Antibody mutations against an Actinomadura helix-turn-helix domain protein

The surface this antibody Fv covers on the helix-turn-helix domain protein from Actinomadura is made of helices and neighbouring loops. It mixes leucines and tyrosines with exposed backbone and charged side chains. Every structure and every change in binding here is a prediction, and none is measured.

Target sequence: MSDRHDPDSISGEPTDDATNELRVYTVLEVAELLGVSRDTVFALLRTGELRSIRIRERGRRVTHGQLRAYLKRREDAADSDSA

Starting design: VH: QVQLQQSGSELVRPGASVKLSCKASGYTFTRYQLHWVKQRPGQGLEWIGTIIPLLDIAYYDEKFKNKATLTVDTSSSTAFMQLSSLTSEDSAVYFCTRLQGGQLGPYSLDYWGQGTLVTVSA VL: QAVVTQESALTTSPGETVTLTCRSSTGAVTTSKYANWVQEKPDHFFTGLIGDTNNRVPGVPARFSGSLIGHKAALTITGAQTEDESVYFCALLTLLQLVFGGGTKLTVL

Modelled complex:
Amino acid sequence: MSDRHDPDSISGEPTDDATNELRVYTVLEVAELLGVSRDTVFALLRTGELRSIRIRERGRRVTHGQLRAYLKRREDAADSDSA
Amino acid sequence: QVQLQQSGSELVRPGASVKLSCKASGYTFTRYQLHWVKQRPGQGLEWIGTIIPLLDIAYYDEKFKNKATLTVDTSSSTAFMQLSSLTSEDSAVYFCTRLQGGQLGPYSLDYWGQGTLVTVSA
Amino acid sequence: QAVVTQESALTTSPGETVTLTCRSSTGAVTTSKYANWVQEKPDHFFTGLIGDTNNRVPGVPARFSGSLIGHKAALTITGAQTEDESVYFCALLTLLQLVFGGGTKLTVL
Repeated sequence: MSDRHDPDSISGEPTDDATNELRVYTVLEVAELLGVSRDTVFALLRTGELRSIRIRERGRRVTHGQLRAYLKRREDAADSDSA
Repeated sequence: QVQLQQSGSELVRPGASVKLSCKASGYTFTRYQLHWVKQRPGQGLEWIGTIIPLLDIAYYDEKFKNKATLTVDTSSSTAFMQLSSLTSEDSAVYFCTRLQGGQLGPYSLDYWGQGTLVTVSA
Repeated sequence: QAVVTQESALTTSPGETVTLTCRSSTGAVTTSKYANWVQEKPDHFFTGLIGDTNNRVPGVPARFSGSLIGHKAALTITGAQTEDESVYFCALLTLLQLVFGGGTKLTVL
């Protein structure tokens, strides 16, 4: 029984594409979305493969656009060679 | 309770397209990867692709890039897979499954839909 | 493209310990592949058993365990039961991609 104060709906997160474009993600959230460890996400950030911003007082965040751009670049690289 | 409820069986003609659905309930649909899997009679499992609903980005196995299109409707917590230019090789049962992840959580294909049978008539 | 290989069939007896394995053509299976084990029961009924190498899905009996052994992912059934007769698939996860093994038919006699 988990009581984490999630909104109680299946769609408790923003569902509007325009609203999603404003969203930023923590490293933990990126790891969960990509299905990888936090260490993997930190490595991507360190190498610059995944871009990020700093938000005053809150620290490093990955924007929705930065995450989508990373994934599109990775898809394009896979298409151009036999990964 | 987590459920992935898939649409009913399809009987279609060669060359047509079909759109299958997978309705999720009991969890935050947008947070988790949803994977689509094919099983032909007497065969093992083939991964078709995945979609991350919150990001609306899909990845496909090379064999399915020109066959399958994955989309979502987050307002109804429903994922879709369209199969185009159907041939007899597309006759199979198709499944959706989620990739569970907790905070630092175990990445598990814990819940599976019941499958949708697609039969492409000769 | 990675090829994931499993034993095609194994036979065991009630009460015995049996281990199914999962090998990758690209090299050793490590924790970074997040190995999954999935059971197929009759009528295309799939359920997850193990995720992330060794994490039992809630509700799965304790006799099922996952591990890495000799560069392979492994599913061990300690004290096999007749209802464990099923097909077992391993799946290896890389970024946004899965590769399934061919499945192991387990017979319990």

Numbering runs sequentially along each chain. Antibody residues are marked heavy-chain or light-chain, and unmarked residues belong to the target. Each candidate is made from, and compared with, the incumbent, the best design so far.

Candidate 1. Is predicted binding lower or higher after mutating heavy-chain threonine 30 to asparagine and light-chain leucine 95 to alanine? Result: Much lower. Light-chain Leu95, in CDR-L3, lies against Leu34, Tyr70 and Arg74, while heavy-chain Thr30 only grazes Leu33. Alanine offers less hydrophobic surface, but the candidate has no reliable pose, and neither mutation can be singled out. The starting design remains the incumbent.

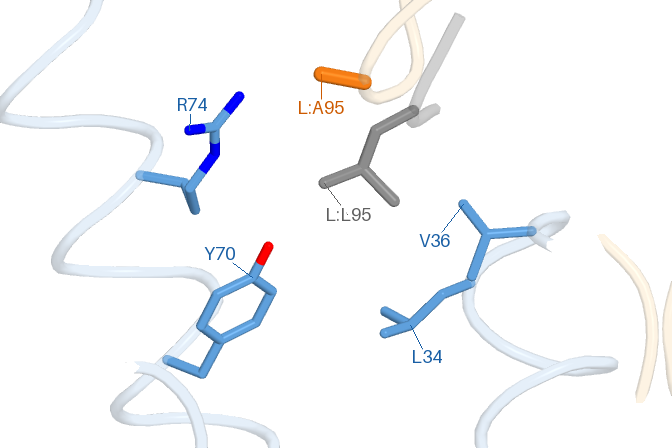
Light-chain leucine 95 to alanine beside Leu34, Tyr70 and Arg74, with the old side chain gray, the new one orange and target residues blue. Dashes in these pictures mark polar contacts in a single prediction; the discussion ignores those that don't recur across predictions.

Candidate 2. Is the binder improved by mutating heavy-chain glutamine 33 and isoleucine 57 both to glutamate? Result: It appears not; predicted binding worsens sharply. Heavy-chain Gln33 hydrogen-bonds to the backbone of Leu33 and Leu34, and heavy-chain Ile57 rests on Arg68 and Leu71. No dependable pose emerges. Glutamate cannot donate a hydrogen bond to backbone carbonyls and is costly to bury against leucine, so either mutation could be responsible. Both are dropped.

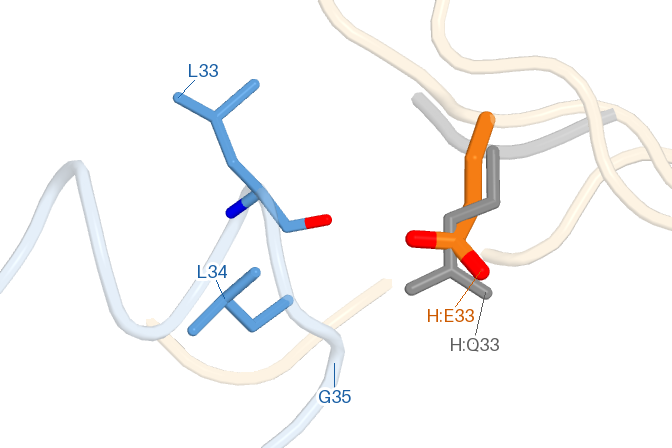
Heavy-chain glutamine 33 to glutamate, laid onto the earlier pose, near Leu33, Leu34 and Gly35.

Candidate 3. Could you tell me whether mutating heavy-chain leucine 104 to arginine and light-chain leucine 95 to glycine improves affinity? Result: No, predicted affinity is about steady. Heavy-chain position 104 makes no lasting contact either way. The glycine gives up Leu34, Tyr70 and Arg74, but the pose shifts and light-chain Leu96 reaches Leu34, which may compensate. The incumbent stays.

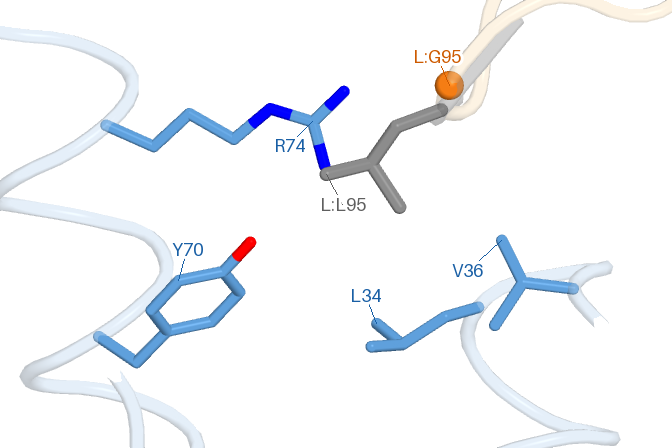
Light-chain leucine 95 to glycine, with Leu34, Tyr70 and Arg74.

Candidate 4. With heavy-chain tyrosine 59 mutated to arginine and heavy-chain glutamine 103 to glycine, would you expect a stronger or weaker binder? Result: Stronger, as modelled. In CDR-H2, the arginine keeps the tyrosine's hydrogen bond to the Leu71 backbone and its contact with Glu75, trading packing on Leu71 for a salt bridge to Glu75. The glycine loses a backbone hydrogen bond with Glu32, and the pose shifts. Charge pairing is a plausible source of the gain, though it is not isolated. This becomes the incumbent.

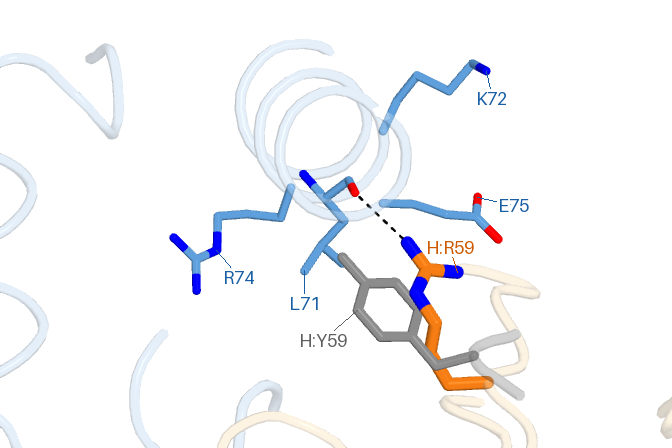
Heavy-chain tyrosine 59 to arginine, with Leu71, Arg74 and Glu75.

Candidate 5. Is computed binding lower or higher after mutating heavy-chain leucine 104 to tyrosine and light-chain leucine 96 to phenylalanine? Result: Lower. The tyrosine spreads over Leu28, Glu29 and Glu32, where leucine only brushes Glu32, and the phenylalanine still meets Leu71. However, the pose moves, heavy-chain Arg59 loses its salt bridge and heavy-chain Leu54 leaves Arg23. Those losses seem to outweigh the added packing and new hydrogen bonds elsewhere. The incumbent stands.

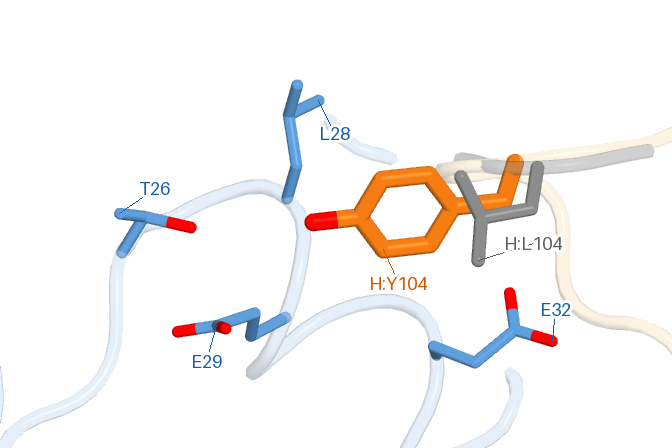
Heavy-chain leucine 104 to tyrosine, with Leu28, Glu29 and Glu32.

Candidate 6. Is the binder improved by mutating heavy-chain arginine 31 to valine and heavy-chain leucine 54 to phenylalanine? Result: It appears not; modelled binding is far worse. In the incumbent, the arginine touches Glu32 and the leucine fits against Arg23, Tyr25 and Leu33. A ring may crowd that spot, and valine removes a positive charge near Glu32, but without a trustworthy pose both ideas are conjecture. Neither mutation is kept.

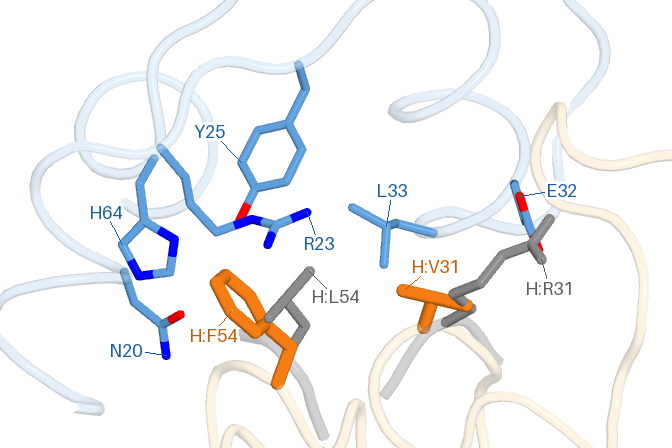
Heavy-chain leucine 54 to phenylalanine and arginine 31 to valine, laid onto the earlier pose, with Arg23, Tyr25, Glu32 and Leu33.

Candidate 7. Could you say whether mutating heavy-chain tyrosine 32 to isoleucine and heavy-chain leucine 55 to tyrosine improves affinity? Result: No, predicted affinity drops steeply. Heavy-chain Tyr32 leans on Glu32, while heavy-chain Leu55 nestles against Tyr25 and Leu67, its backbone hydrogen-bonded to Arg68. The candidate finds no convincing pose, perhaps through crowding at the leucine's site or lost contact with Glu32. It is discarded.

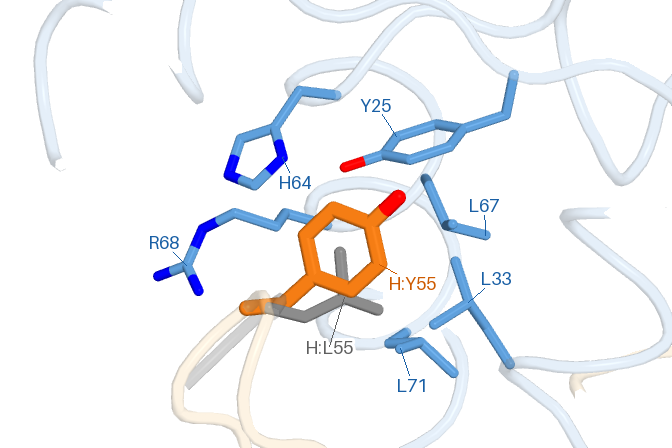
Heavy-chain leucine 55 to tyrosine, laid onto the earlier pose, with Tyr25, Leu67 and Arg68.

Candidate 8. If heavy-chain arginine 31 were mutated to lysine, isoleucine 57 to valine and tyrosine 107 to arginine, would you expect a stronger or weaker binder? Result: Stronger, by prediction. The lysine only skims Glu32, and the smaller valine still covers Arg68 and Leu71. In CDR-H3, the arginine keeps the tyrosine's contact with Gly35 and Val36 and its hydrogen bond to the Val36 backbone, giving up the bond to Ala31 but reaching Ser37. Heavy-chain Asp56 also gains a backbone hydrogen bond to Arg68. The credit cannot be divided, and all three mutations enter the new incumbent.

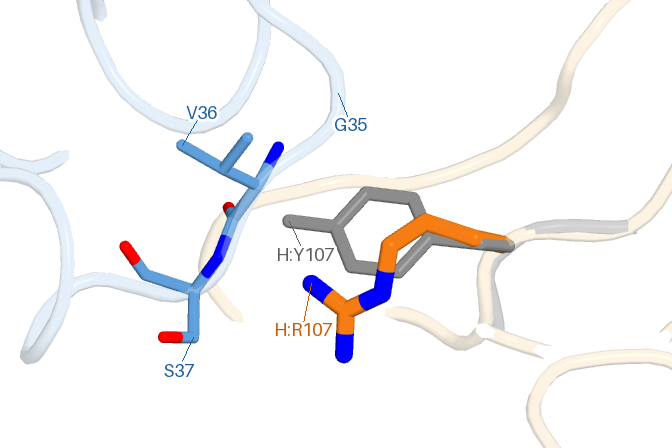
Heavy-chain tyrosine 107 to arginine, the old binder laid onto the new pose, with Gly35, Val36 and Ser37.

Candidate 9. Is predicted binding lower or higher after mutating heavy-chain isoleucine 52 to phenylalanine, glycine 102 to serine and arginine 107 to tyrosine? Result: Much lower. The phenylalanine meets Leu34 and Leu71 instead of Leu33, the serine barely reaches Glu32, and the tyrosine bonds to Ala31 again but leaves Ser37. As the pose shifts, heavy-chain Leu55 loses Tyr25, and heavy-chain Arg59 loses its Leu71 hydrogen bond and nears the like-charged Arg74. Added bulk may be displacing CDR-H2. The incumbent holds.

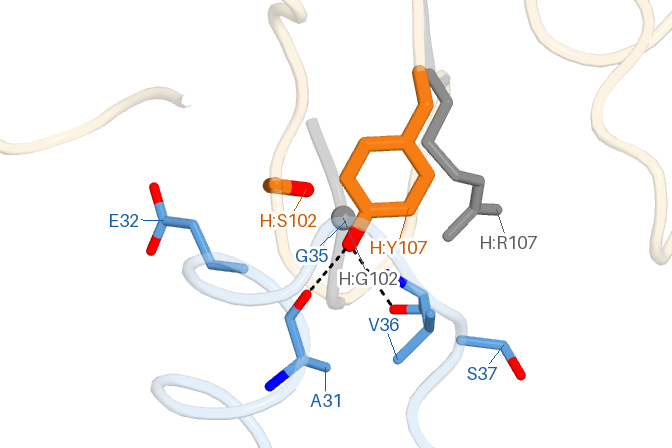
Heavy-chain arginine 107 to tyrosine and glycine 102 to serine, with Ala31, Glu32, Gly35 and Val36.

Candidate 10. Is the binder improved by mutating light-chain tyrosine 34 to valine and light-chain leucine 96 to glutamate? Result: It appears not; computed binding worsens. The valine loses the tyrosine's faint contact around Val36 and Ser37. The glutamate exchanges packing on Leu71 for a salt bridge with Arg74, while heavy-chain Arg59 parts from Glu75 and heavy-chain Arg107 loses its bond to Val36. The new charge pair apparently does not repay those losses, and the incumbent stays.

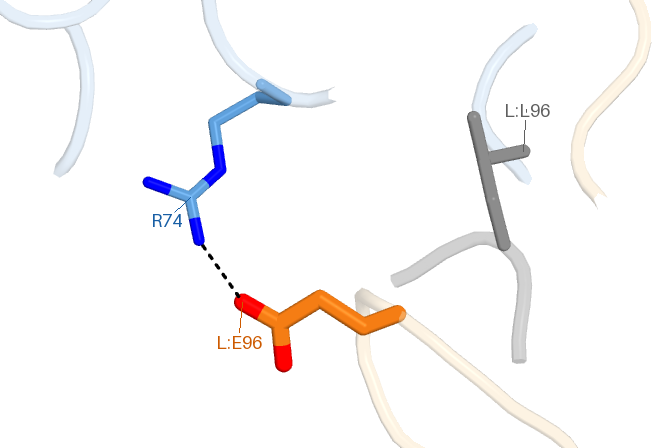
Light-chain leucine 96 to glutamate, the old binder laid onto the new pose, with Arg74.

Candidate 11. Could you tell me whether mutating heavy-chain arginine 59 to tyrosine and heavy-chain glycine 103 to leucine improves affinity? Result: No, modelled affinity falls a long way. The glycine's backbone pairs with that of Val36, whereas the leucine settles on Leu33, Leu34 and Leu71 in a shifted pose. The tyrosine abandons Leu71 and Glu75 for Ile10, and heavy-chain Ile52 loses Leu33. The leucine may be competing for a patch that other residues already serve. Both mutations are dropped.

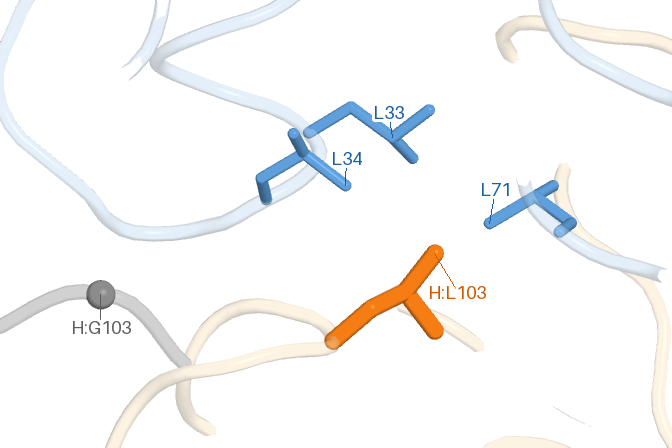
Heavy-chain glycine 103 to leucine, the old binder laid onto the new pose, with Leu33, Leu34 and Leu71.

Candidate 12. If heavy-chain valine 57 were mutated to isoleucine and heavy-chain arginine 107 to tyrosine, would you expect a stronger or weaker binder? Result: Weaker, as computed. The isoleucine covers Arg68 and Leu71 just as valine does. The tyrosine regains Ala31 and leaves Ser37, and heavy-chain Asp56 loses its bond to Arg68. Since this reverses two of candidate 8's mutations, at least one of those two seems useful. The incumbent keeps both.

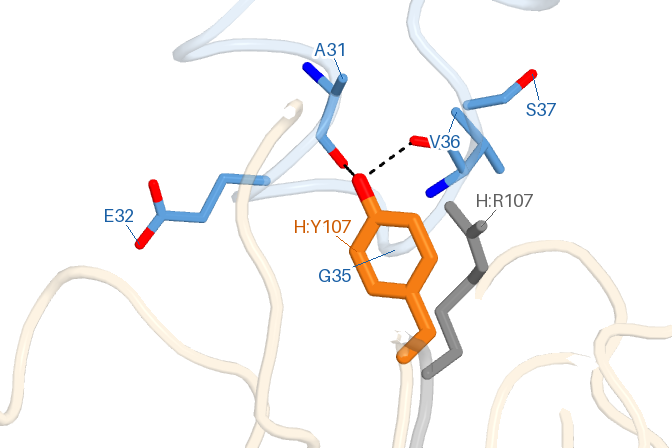
Heavy-chain arginine 107 to tyrosine, with Ala31, Gly35, Val36 and Ser37.

Candidate 13. Is modelled binding lower or higher after mutating heavy-chain glycine 101 to glutamine and light-chain threonine 94 to aspartate? Result: Higher. The glutamine lies against Glu32, which glycine hardly reaches, while light-chain position 94 has no stable contact before or after. The pose adjusts, bringing heavy-chain Arg59 onto Leu71 and light-chain Tyr34 onto Val36. Closer packing may explain the gain, although an indirect effect of the aspartate cannot be excluded. This becomes the incumbent.

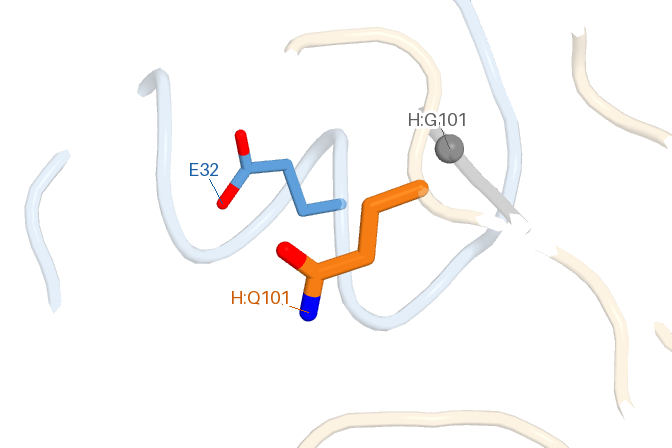
Heavy-chain glycine 101 to glutamine, with Glu32.

Candidate 14. Is the binder improved by mutating heavy-chain leucine 104 to arginine and light-chain leucine 95 to glutamine? Result: It appears not; predicted binding worsens. Heavy-chain position 104 stays clear of the target. The glutamine replaces packing on Leu34, Tyr70 and Arg74 with a hydrogen bond to Arg74, and light-chain Leu96 slips off Leu71. Unlike in candidate 3, the neighbour loses ground too, which may account for the difference. The incumbent stands.

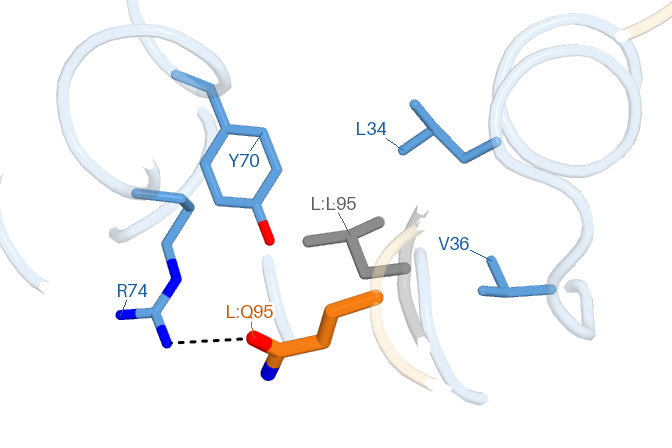
Light-chain leucine 95 to glutamine, with Leu34, Tyr70 and Arg74.

Candidate 15. Could you say whether mutating heavy-chain aspartate 110 to glutamine and light-chain leucine 95 to glutamine improves affinity? Result: No, computed affinity drops. Heavy-chain position 110 makes no lasting contact in either form. Light-chain Gln95 only brushes Tyr70 and Arg74, and light-chain Leu96 again loses Leu71. The repeat with a different partner mutation suggests that glutamine suits this largely hydrophobic patch poorly. The incumbent remains.

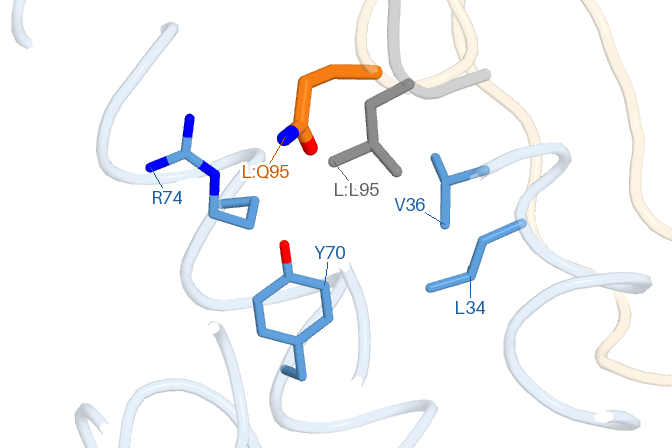
Light-chain leucine 95 to glutamine, with Leu34, Val36, Tyr70 and Arg74.

The best design overall is candidate 13, which carries the mutations of candidates 4, 8 and 13. It is predicted to bind far better than the starting design, with a confidently modelled interface.

Final design: VH: QVQLQQSGSELVRPGASVKLSCKASGYTFTKYQLHWVKQRPGQGLEWIGTIIPLLDVARYDEKFKNKATLTVDTSSSTAFMQLSSLTSEDSAVYFCTRLQQGGLGPRSLDYWGQGTLVTVSA VL: QAVVTQESALTTSPGETVTLTCRSSTGAVTTSKYANWVQEKPDHFFTGLIGDTNNRVPGVPARFSGSLIGHKAALTITGAQTEDESVYFCALLDLLQLVFGGGTKLTVL

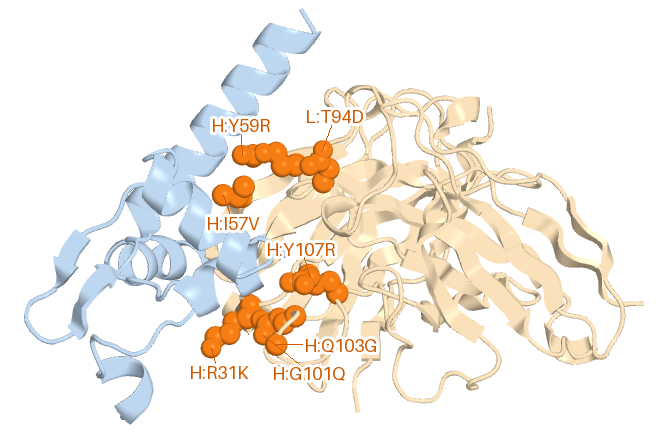
The whole final complex, with the target pale blue, the binder pale orange and side chains that differ from the start as orange spheres.

What does this target want from a binder? The predictions favor aliphatic side chains on the patch formed by Tyr25, Leu33, Leu34, Leu67, Tyr70 and Leu71, supplied by heavy-chain Ile52, Leu54, Leu55 and Val57 and light-chain Leu95 and Leu96. They favor hydrogen bonds to the exposed backbone from Leu33 to Ser37, made by heavy-chain Gln33 and Arg107 and light-chain Tyr34. At the acidic edge they favor positive charge, with heavy-chain Arg59 on Glu75 and Lys65 on Asp79. The best design also has heavy-chain Gln101 against Glu32 and a small residue, glycine, at heavy-chain position 103.

The predictions disfavor aromatic rings in place of those aliphatic residues, glutamate or glutamine on the hydrophobic patch, and new contacts gained at the expense of heavy-chain Arg59. Because the mutations always come in groups, these preferences are inferences from combinations.